# Side-chain swaps in a nanobody against NatE

The target was N-terminal methionine N(alpha)-acetyltransferase NatE: MIELGDITPHNVKQLKKLNSVIFPVSYNEKFYKDVLTSGDYAKFAFYNDIIVGGVCCRVDSSDNRRRLYIMTLGCLAAYRCLGIGTVMLKHVLKLAETDGHIDSVYLHVQINNDTAMAFYKNFGFEVIETKSSYYKRIEPSDAYVLEKKLK

The starting nanobody, numbered sequentially along its chain, was: QVQLVETGGGLVQAGGSLRLSCAASGRTSGIYAMAWFRQAPGTEREFVALIDDDGDTDYADSVKGRFVISRDNDKNMAYLQMNSLKSEDTAIYYCGADDEEQTVRAFWRFYYDYWGQGTQVTVSS

The predicted pose of the binder on its target:
């Protein structure tokens, strides 16, 4: 019922369209080019063969740590509460586990996004920081940094 | 299109300071962000600091409070003031520039098309 699928040059425009509906910000061509070379770090979510969501993440190496950064994770509003977000987040956590050298998983959530906050907290993510003026073109512009340590 | 040249590296005692400079030339009118990365032998190149065209900054946790990035848009220069240097700061430091706008600042931890040749910073105890 819920399946993850590859993002390819043939379907990446569907990701662009999907993201424009799901997220309040737009992403540039560098992001979508990176997606096409990301392998399992970027996936569509399908519900009964319909593209309804997507997840994109990448490894962030700094401070002698390797962290997995969730750049985007979301699904269409009409398909929420069907476990689609859970399937995507479990995929990310599995990637981090399989890598064996990821210290944590982290992401930014707009400070007014109570639904996303509740979702990630249920998976053991904690607020570690608030970033001022994180979003350049929307209000509120501040974001929470959420992190799940994997040790 | 954009050329970056780093200067200011060298040998310094632990606890000391250095200031790195990065000069951009060529098609500089479209530079949205400039950044410093570093790479020690046997490691991946890692993010140090960024500054965008609005002057907003971000830093790696290990350098917060010790390093300050700044920018002079009229001169197309970025600077990294490095204070309280530690032996683990020893690395080749690279300047990066991005000529595409980002709507979220964190993506400038990753996406840079233009790089300098690097300048060596060595911190001795």
């Amino acid at each position: 019922m819920i399946e993850l699928g590859d993002i390819t040059p043939h379907n990446v425009k569907q990701l662009k369209k999907l993201n424009s509906v799901i997220f309040p910000v737009s992403y540039n061509e560098k992001f979508y080019k990176d997606v096409l070379t990301s392998g399992d770090y970027a996936k569509f979510a399908f519900y009964n063969d319909i593209i309804v969501g997507g997840v994109c993440c990448r490894v962030d190496s700094s401070d002698n740590r390797r962290r997995l950064y969730i750049m985007t994770l979301g699904c269409l509003a009409a398909y929420r509460c069907l476990g689609i977000g859970t399937v995507m987040l479990k995929h990310v956590l599995k990637l981090a586990e399989t890598d064996g050298h990821i210290d944590s998983v982290y992401l930014h959530v707009q400070i007014n996004n109570d639904t996303a906050m509740a979702f990630y907290k249920n998976f053991g993510f904690e607020v570690i920081e608030t970033k001022s003026s994180y979003y350049k073109r929307i209000e509120p512009s501040d974001a929470y940094v959420l992190e799940k340590k994997l040790k | 299109q954009v050329q970056l040249v780093e200067t200011g590296g060298g040998l310094v005692q632990a606890g000391g300071s250095l200031r790195l400079s990065c000069a951009a030339s060529g098609r500089t009118s479209g530079i949205y962000a400039m950044a410093w990365f570093r790479q020690a032998p046997g490691t991946e190149r890692e993010f140090v600091a960024l500054i965008d065209d609005d002057g907003d900054t971000d830093y790696a946790d290990s350098v917060k409070g010790r390093f300050v990035i700044s920018r002079d848009n009229d001169k197309n220069m970025a600077y990294l003031q490095m204070n309280s240097l530690k032996s683990e700061d020893t690395a080749i430091y690279y300047c990066g520039a991005d000529d595409e706008e980002q709507t979220v600042r964190a993506f400038w931890r990753f996406y840079y098309d233009y790089w300098g040749q690097g300048t060596q910073v060595t911190v001795s105890s």

All structures and binding effects described here were predicted by computation, not measured.

## E100→G and Q102→I

The CDR3 swaps E100→G and Q102→I rendered the binder far less potent in prediction than the parent sequence, here the starting nanobody. E100 had formed a salt bridge with target K30, and Q102 a hydrogen bond with target N28. Neither new side chain could supply those bonds, but no reliable complex emerged to show what mattered.

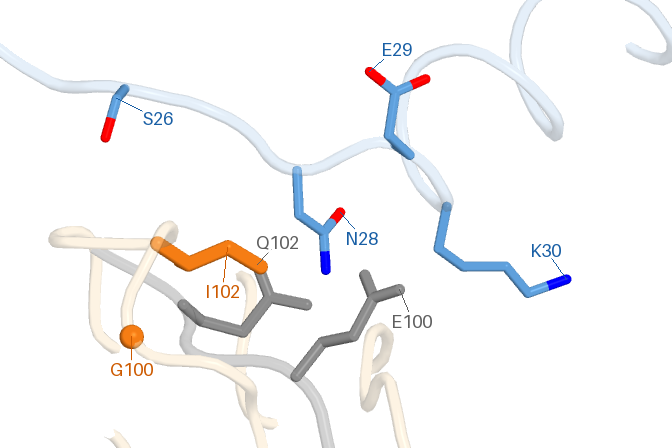
Q102→I and E100→G near target S26, N28, E29 and K30, with old side chains gray, new ones orange and target residues blue. Here and below, any dashes link polar atoms that lie close in one sampled model; only those that persist from model to model count as bonds in the text.

## D98→I, Q102→I and W108→H

Once D98→I, Q102→I and W108→H were adopted in CDR3, the binder was predicted to bind about as before. Position 98 lost its salt bridge to target K30, while I102 traded a hydrogen bond for packing against target Y27 and N28. W108 had only grazed the target, whereas histidine, in a shifted pose, lay against target Y69 and hydrogen-bonded to target Y106. Gains and losses may have cancelled, and the parent sequence was retained.

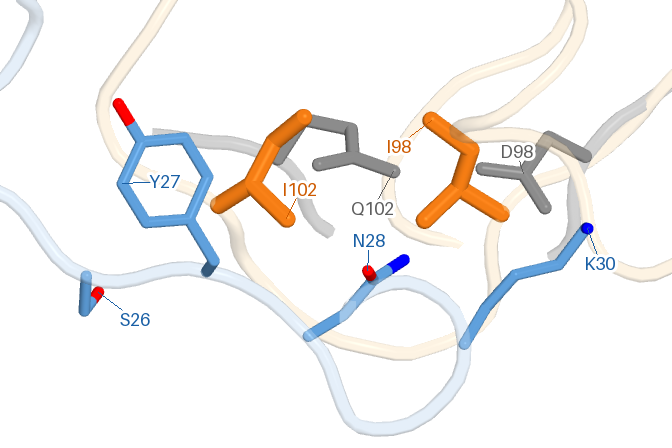
Q102→I and D98→I beside target S26, Y27, N28 and K30.

## D52→Y and E101→G

With D52→Y in CDR2 and E101→G in CDR3, the modelled binder held the target far less firmly. The two acids had paired with target K136 and R137, respectively. Removing both charges opposite this basic loop may have been costly, although the design yielded no dependable structure.

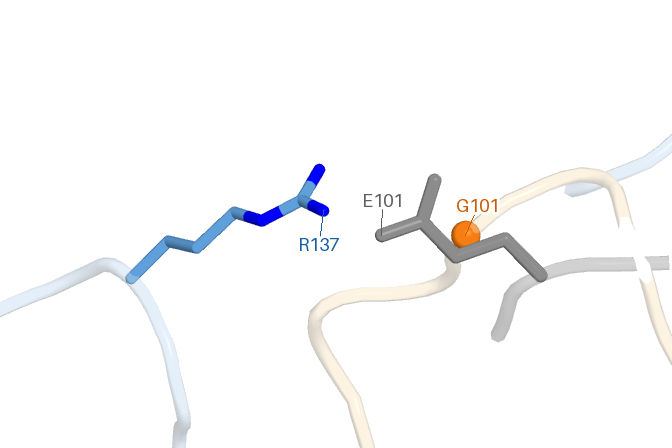
E101→G beside target R137.

## E101→N, T103→I and R105→G

Relative to the parent sequence, E101→N, T103→I and R105→G greatly weakened the predicted association. These CDR3 residues had bonded to target R137, to S26 and K136, and to S132 through Y134, respectively. The swaps removed two charges and a hydroxyl, and glycine may have loosened a backbone that had paired with the target's. The resulting placement was too uncertain to interpret.

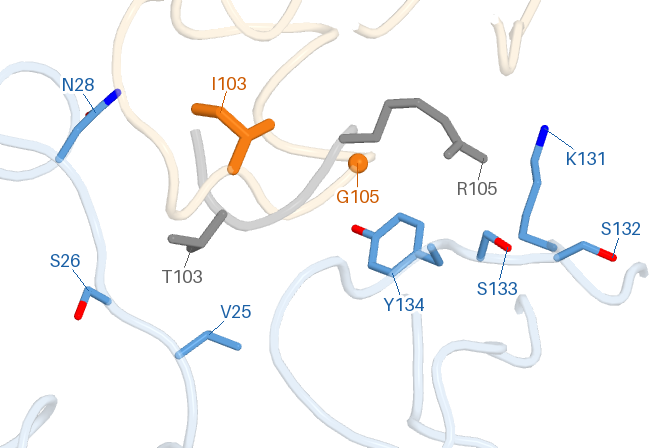
T103→I and R105→G near target V25, S26 and S132 to Y134.

## W108→H, F110→W and D113→S

Given W108→H, F110→W and D113→S in CDR3, the design was expected to surpass the parent sequence, and it became the new parent. The pose shifted, and H108 again met target Y69 and Y106. W110 kept phenylalanine's packing against target R58, D60 and Y69, reached M71 with its larger ring, and bonded through its backbone to K30. S113 still touched target K30, without the salt bridge. The broader aromatic contact plausibly helped, though no swap was tested alone.

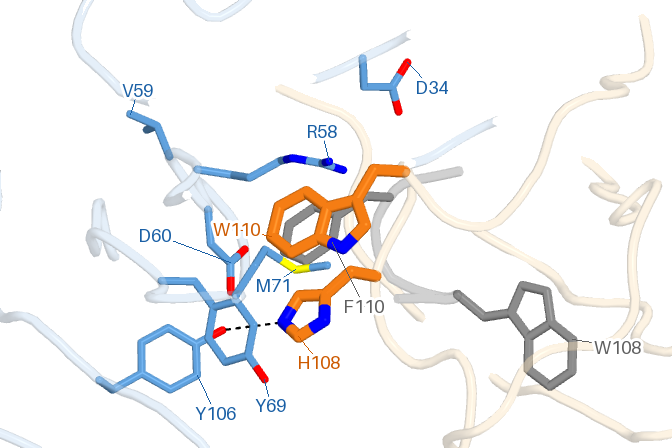
F110→W and W108→H among target R58, D60, Y69, M71 and Y106.

## E100→S, T103→K and Y111→W

When E100→S, T103→K and Y111→W were introduced into CDR3, the predicted complex was much weaker. S100 lost glutamate's hydrogen bonds to target N28 and E29. K103 gave up threonine's bond to target S26 and brought a positive charge near target R137, whose salt bridge with binder E101 disappeared. Repulsion may have outweighed the packing that W111 gained on target Y27 and M71.

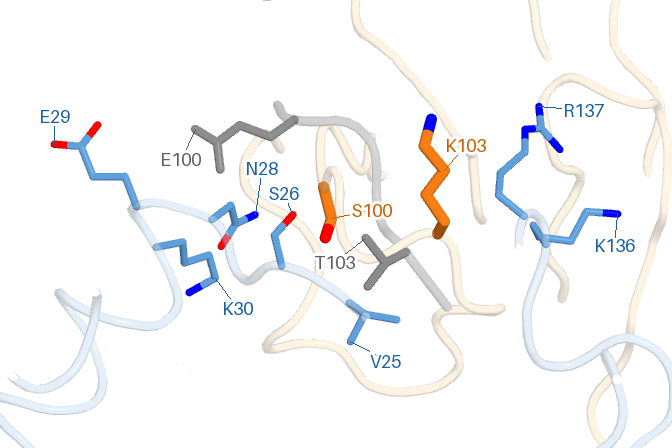
T103→K and E100→S near target S26, N28, E29, K136 and R137.

## D52→Y, E100→K and W110→H

D52→Y, E100→K and W110→H left the binder far less potent in prediction, with no credible pose. D52 had by then only brushed target K136, but E100 had bonded to target N28 and E29. Histidine could have covered less of the surface beneath W110, one possible cause among three.

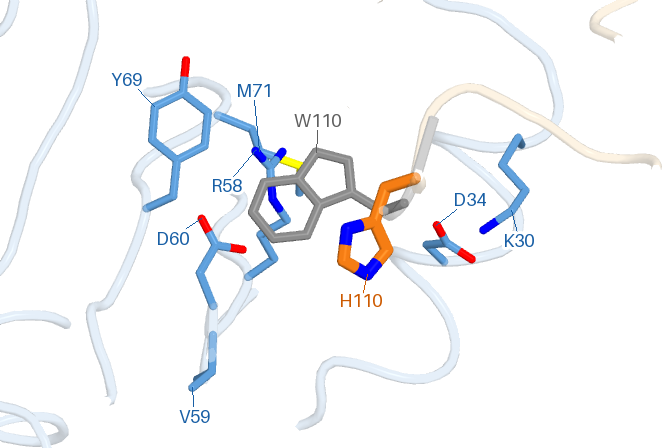
W110→H near target R58, D60, Y69 and M71.

## Q102→I and V104→L

Once Q102→I and V104→L were adopted in CDR3, the binder was predicted to bind more tightly, and both swaps were carried forward. I102 exchanged a hydrogen bond to target N28 for packing against Y27. The longer L104 kept target Y134 and reached V25 in place of Y135. Branched hydrocarbons apparently suited this nonpolar patch, although new hydrogen bonds from binder Y32 and D98 may also have contributed.

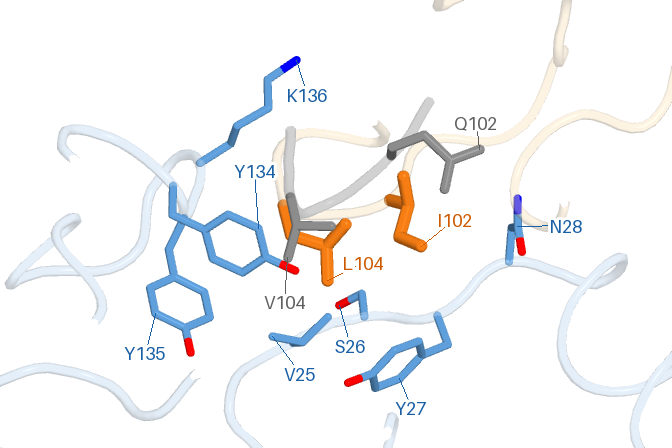
V104→L and Q102→I beside target V25, Y27, N28, Y134 and Y135.

## H108→K and W110→N

With H108→K and W110→N, the binder held the target much less firmly in the prediction and found no convincing placement. Both original rings had rested on target Y69. A flexible lysine and a small amide were probably poor substitutes on that aromatic surface.

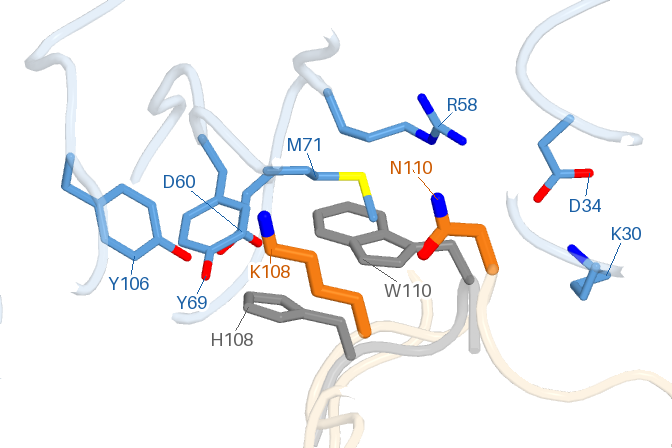
W110→N and H108→K, laid onto the earlier pose, near target R58, Y69, M71 and Y106.

## T103→Q, R105→L and W110→Y

Relative to the parent sequence, T103→Q, R105→L and W110→Y weakened the computed association. Q103 added contacts around target S26 and R137. L105 preserved the backbone pairing with target Y134 but lost arginine's bond to S133. Y110 packed only against target R58, and binder I102 left target Y27, so lost packing may have outweighed glutamine's gains.

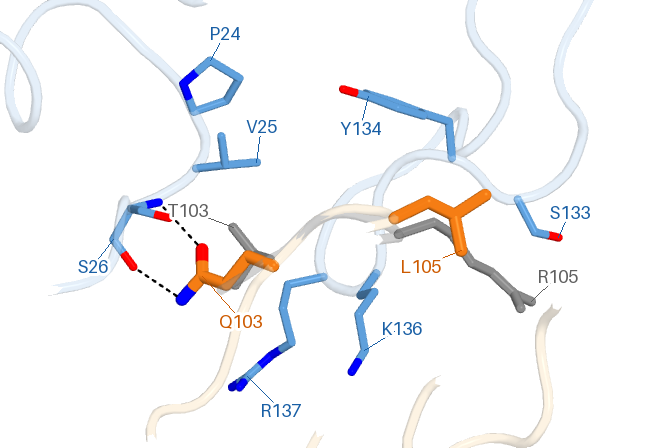
T103→Q and R105→L near target V25, S26, S133, Y134 and R137.

## D98→S and S113→D

Given D98→S and S113→D in CDR3, the design was expected to fall short of the parent sequence. S98 lost aspartate's hydrogen bond to target N28. The restored D113 touched target K30 without recovering its salt bridge, and binder W110 lost its backbone bond to that lysine. Moving the negative charge seemed to cost bonds without replacing them.

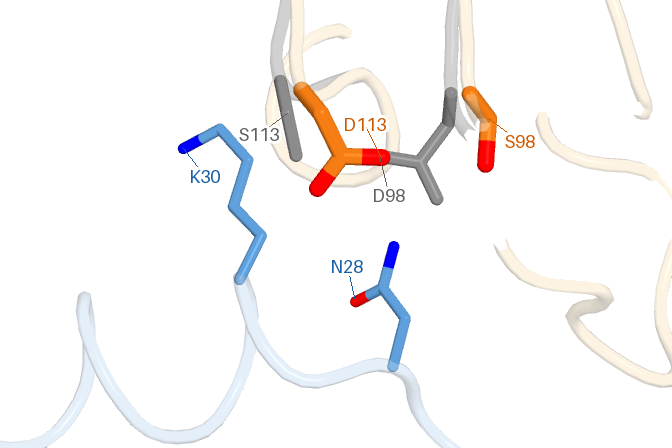
D98→S and S113→D beside target N28 and K30.

## E100→N and R105→F

When E100→N and R105→F were introduced, the modelled complex was much weaker. N100 kept contact with target N28 but lost E29. In a shifted pose, F105 settled among target Y27, F31, Y69 and M71, abandoning arginine's bonds to S133 and Y134. The new hydrophobic contacts apparently did not compensate for the rearrangement.

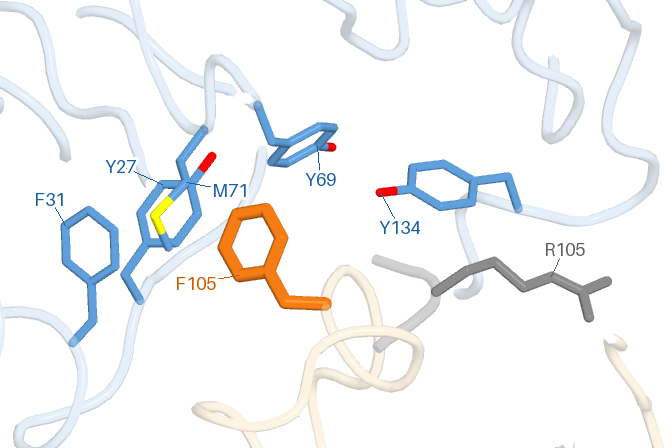
R105→F, with the old binder laid onto the new pose, among target Y27, F31, Y69, M71 and Y134.

## E100→G and F107→L

The CDR3 swaps E100→G and F107→L rendered the binder more potent in prediction and entered the parent sequence. Glycine bonded through its backbone to target N28 and removed a negative charge that had lain near target E29. Leucine packed against target Y134, as phenylalanine had. Relief of repulsion was a plausible explanation, but context evidently mattered, since G100 and I102 together had fared badly in the starting nanobody.

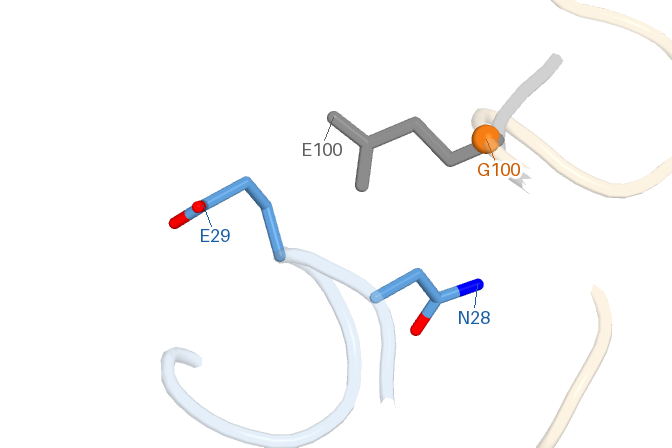
E100→G beside target N28 and E29.

## D58→G, W110→F and Y111→V

Once D58→G, W110→F and Y111→V were adopted, the binder was predicted to bind far more loosely. D58 in CDR2 had formed a salt bridge with target K131, and both CDR3 rings had touched target M71. The design removed the charge and shrank both side chains, but gave no trustworthy structure to separate these effects.

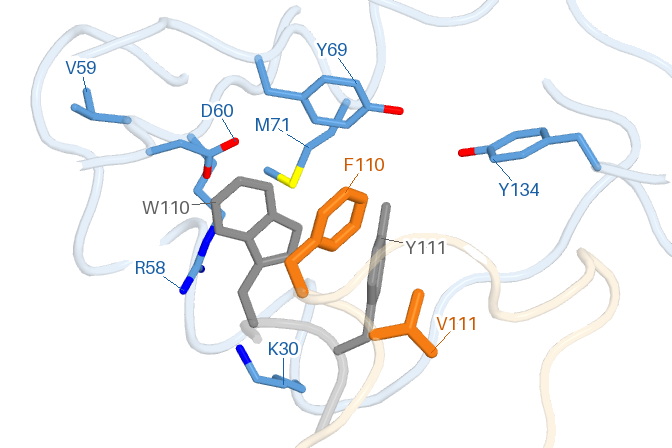
W110→F and Y111→V near target R58, D60, Y69, M71 and Y134.

## I102→G and L104→V

With I102→G and L104→V, the modelled binder held the target less firmly. G102 bonded through its backbone to target R137 but no longer packed against Y27, while V104 returned from target V25 to Y135. This supported the inference that the larger hydrophobic pair was useful.

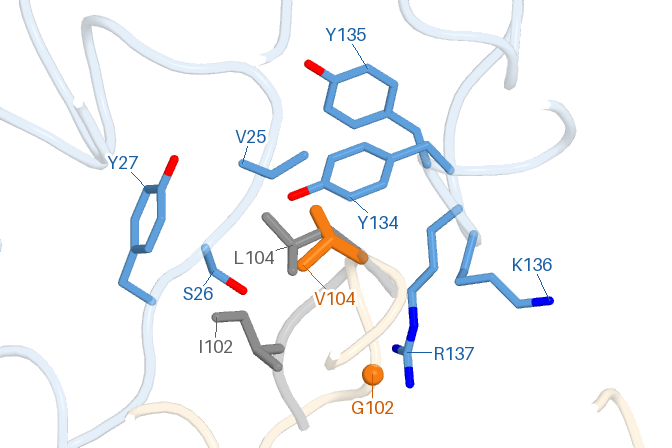
L104→V and I102→G near target V25, Y27, Y134, Y135 and R137.

## G100→Y and H108→K

Relative to the parent sequence, G100→Y and H108→K sharply weakened the predicted association, leaving the pose unresolved. Tyrosine added bulk where glycine had bonded to target N28. Lysine again replaced the ring that had met target Y69 and Y106, and either change could have been responsible.

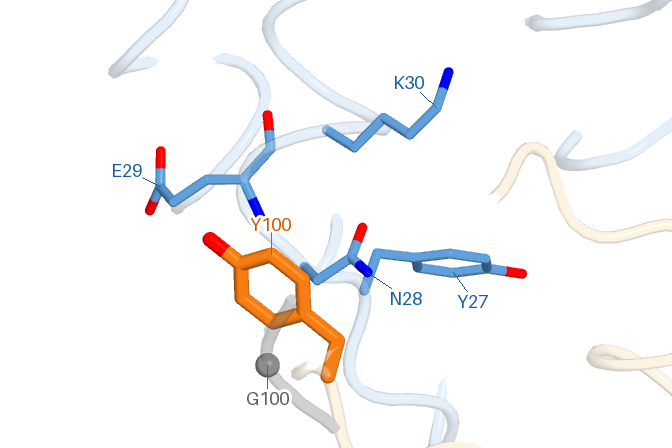
G100→Y, laid onto the earlier pose, beside target Y27, N28, E29 and K30.

## I102→A and S113→T

Given I102→A and S113→T, the design was expected to bind less well than the parent sequence. Alanine only skimmed target Y27, and binder L104 moved onto that ring from target V25. Threonine, like serine, made little contact, so the shortened side chain at 102 was the likelier cause.

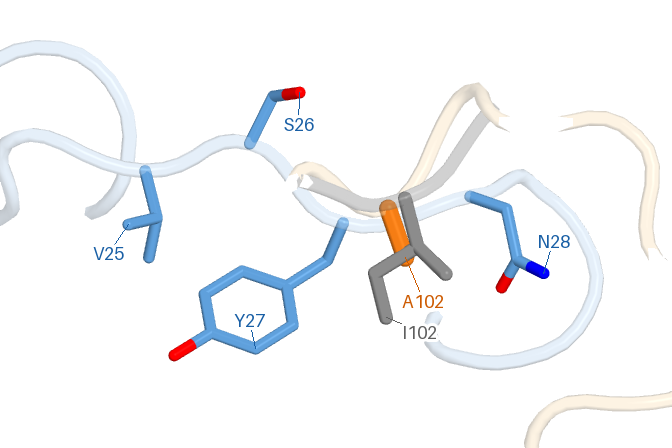
I102→A beside target V25, S26, Y27 and N28.

## W110→M and Y111→W

When W110→M and Y111→W were introduced, the computed complex was much weaker. M110 retained target R58, Y69 and M71 but lost D60 and the backbone bond to K30. W111 extended beyond target M71 to Y27 and F31, while binder H108 lost its packing on target Y69. Extra bulk at 111 apparently could not replace the ring at 110.

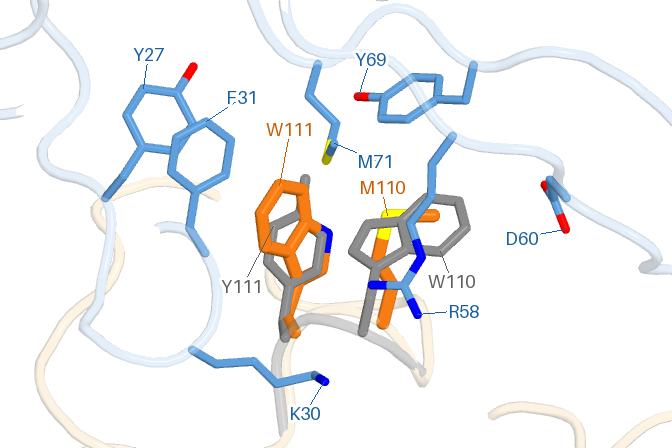
W110→M and Y111→W among target Y27, F31, R58, Y69 and M71.

## The final design and the target's preferences

The best design carried E100→G, Q102→I, V104→L, F107→L, W108→H, F110→W and D113→S, and was predicted to bind far better than the starting nanobody.

Its sequence was: QVQLVETGGGLVQAGGSLRLSCAASGRTSGIYAMAWFRQAPGTEREFVALIDDDGDTDYADSVKGRFVISRDNDKNMAYLQMNSLKSEDTAIYYCGADDGEITLRALHRWYYSYWGQGTQVTVSS

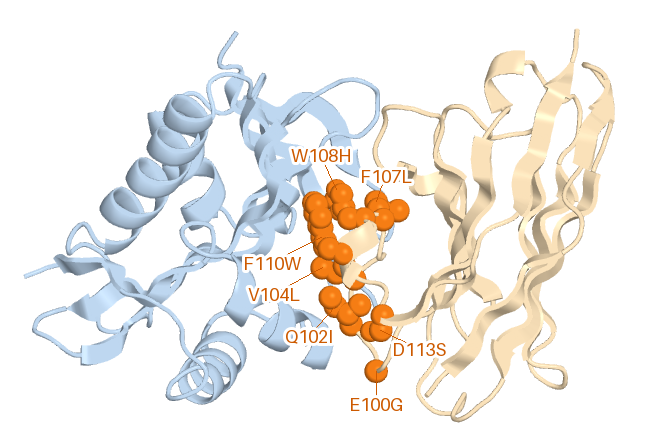
The final complex, with the target pale blue, the binder pale orange and side chains that differ from the start as orange spheres.

The predictions favored an interface carried mainly by CDR3, although swaps always came in groups and individual preferences remained inferences. Binder W110 supplied a broad ring over target R58, D60, Y69 and M71, beside H108, which packed on target Y69 and bonded to Y106. Aliphatic side chains at 102, 104 and 107 covered target Y27, V25 and Y134, and Y111 rested on target M71. T103 and R105 hydrogen-bonded to the target's backbone, while the acids D52, D58 and E101 complemented target K131, K136 and R137. Glycine suited position 100, near target E29, once the rest of the loop had changed.

The predictions disfavored designs that replaced W110, shortened I102, exchanged R105, removed those acids, placed lysine at 103 or 108, or enlarged Y111 to tryptophan. New contacts seldom appeared to help when they came at the expense of this arrangement.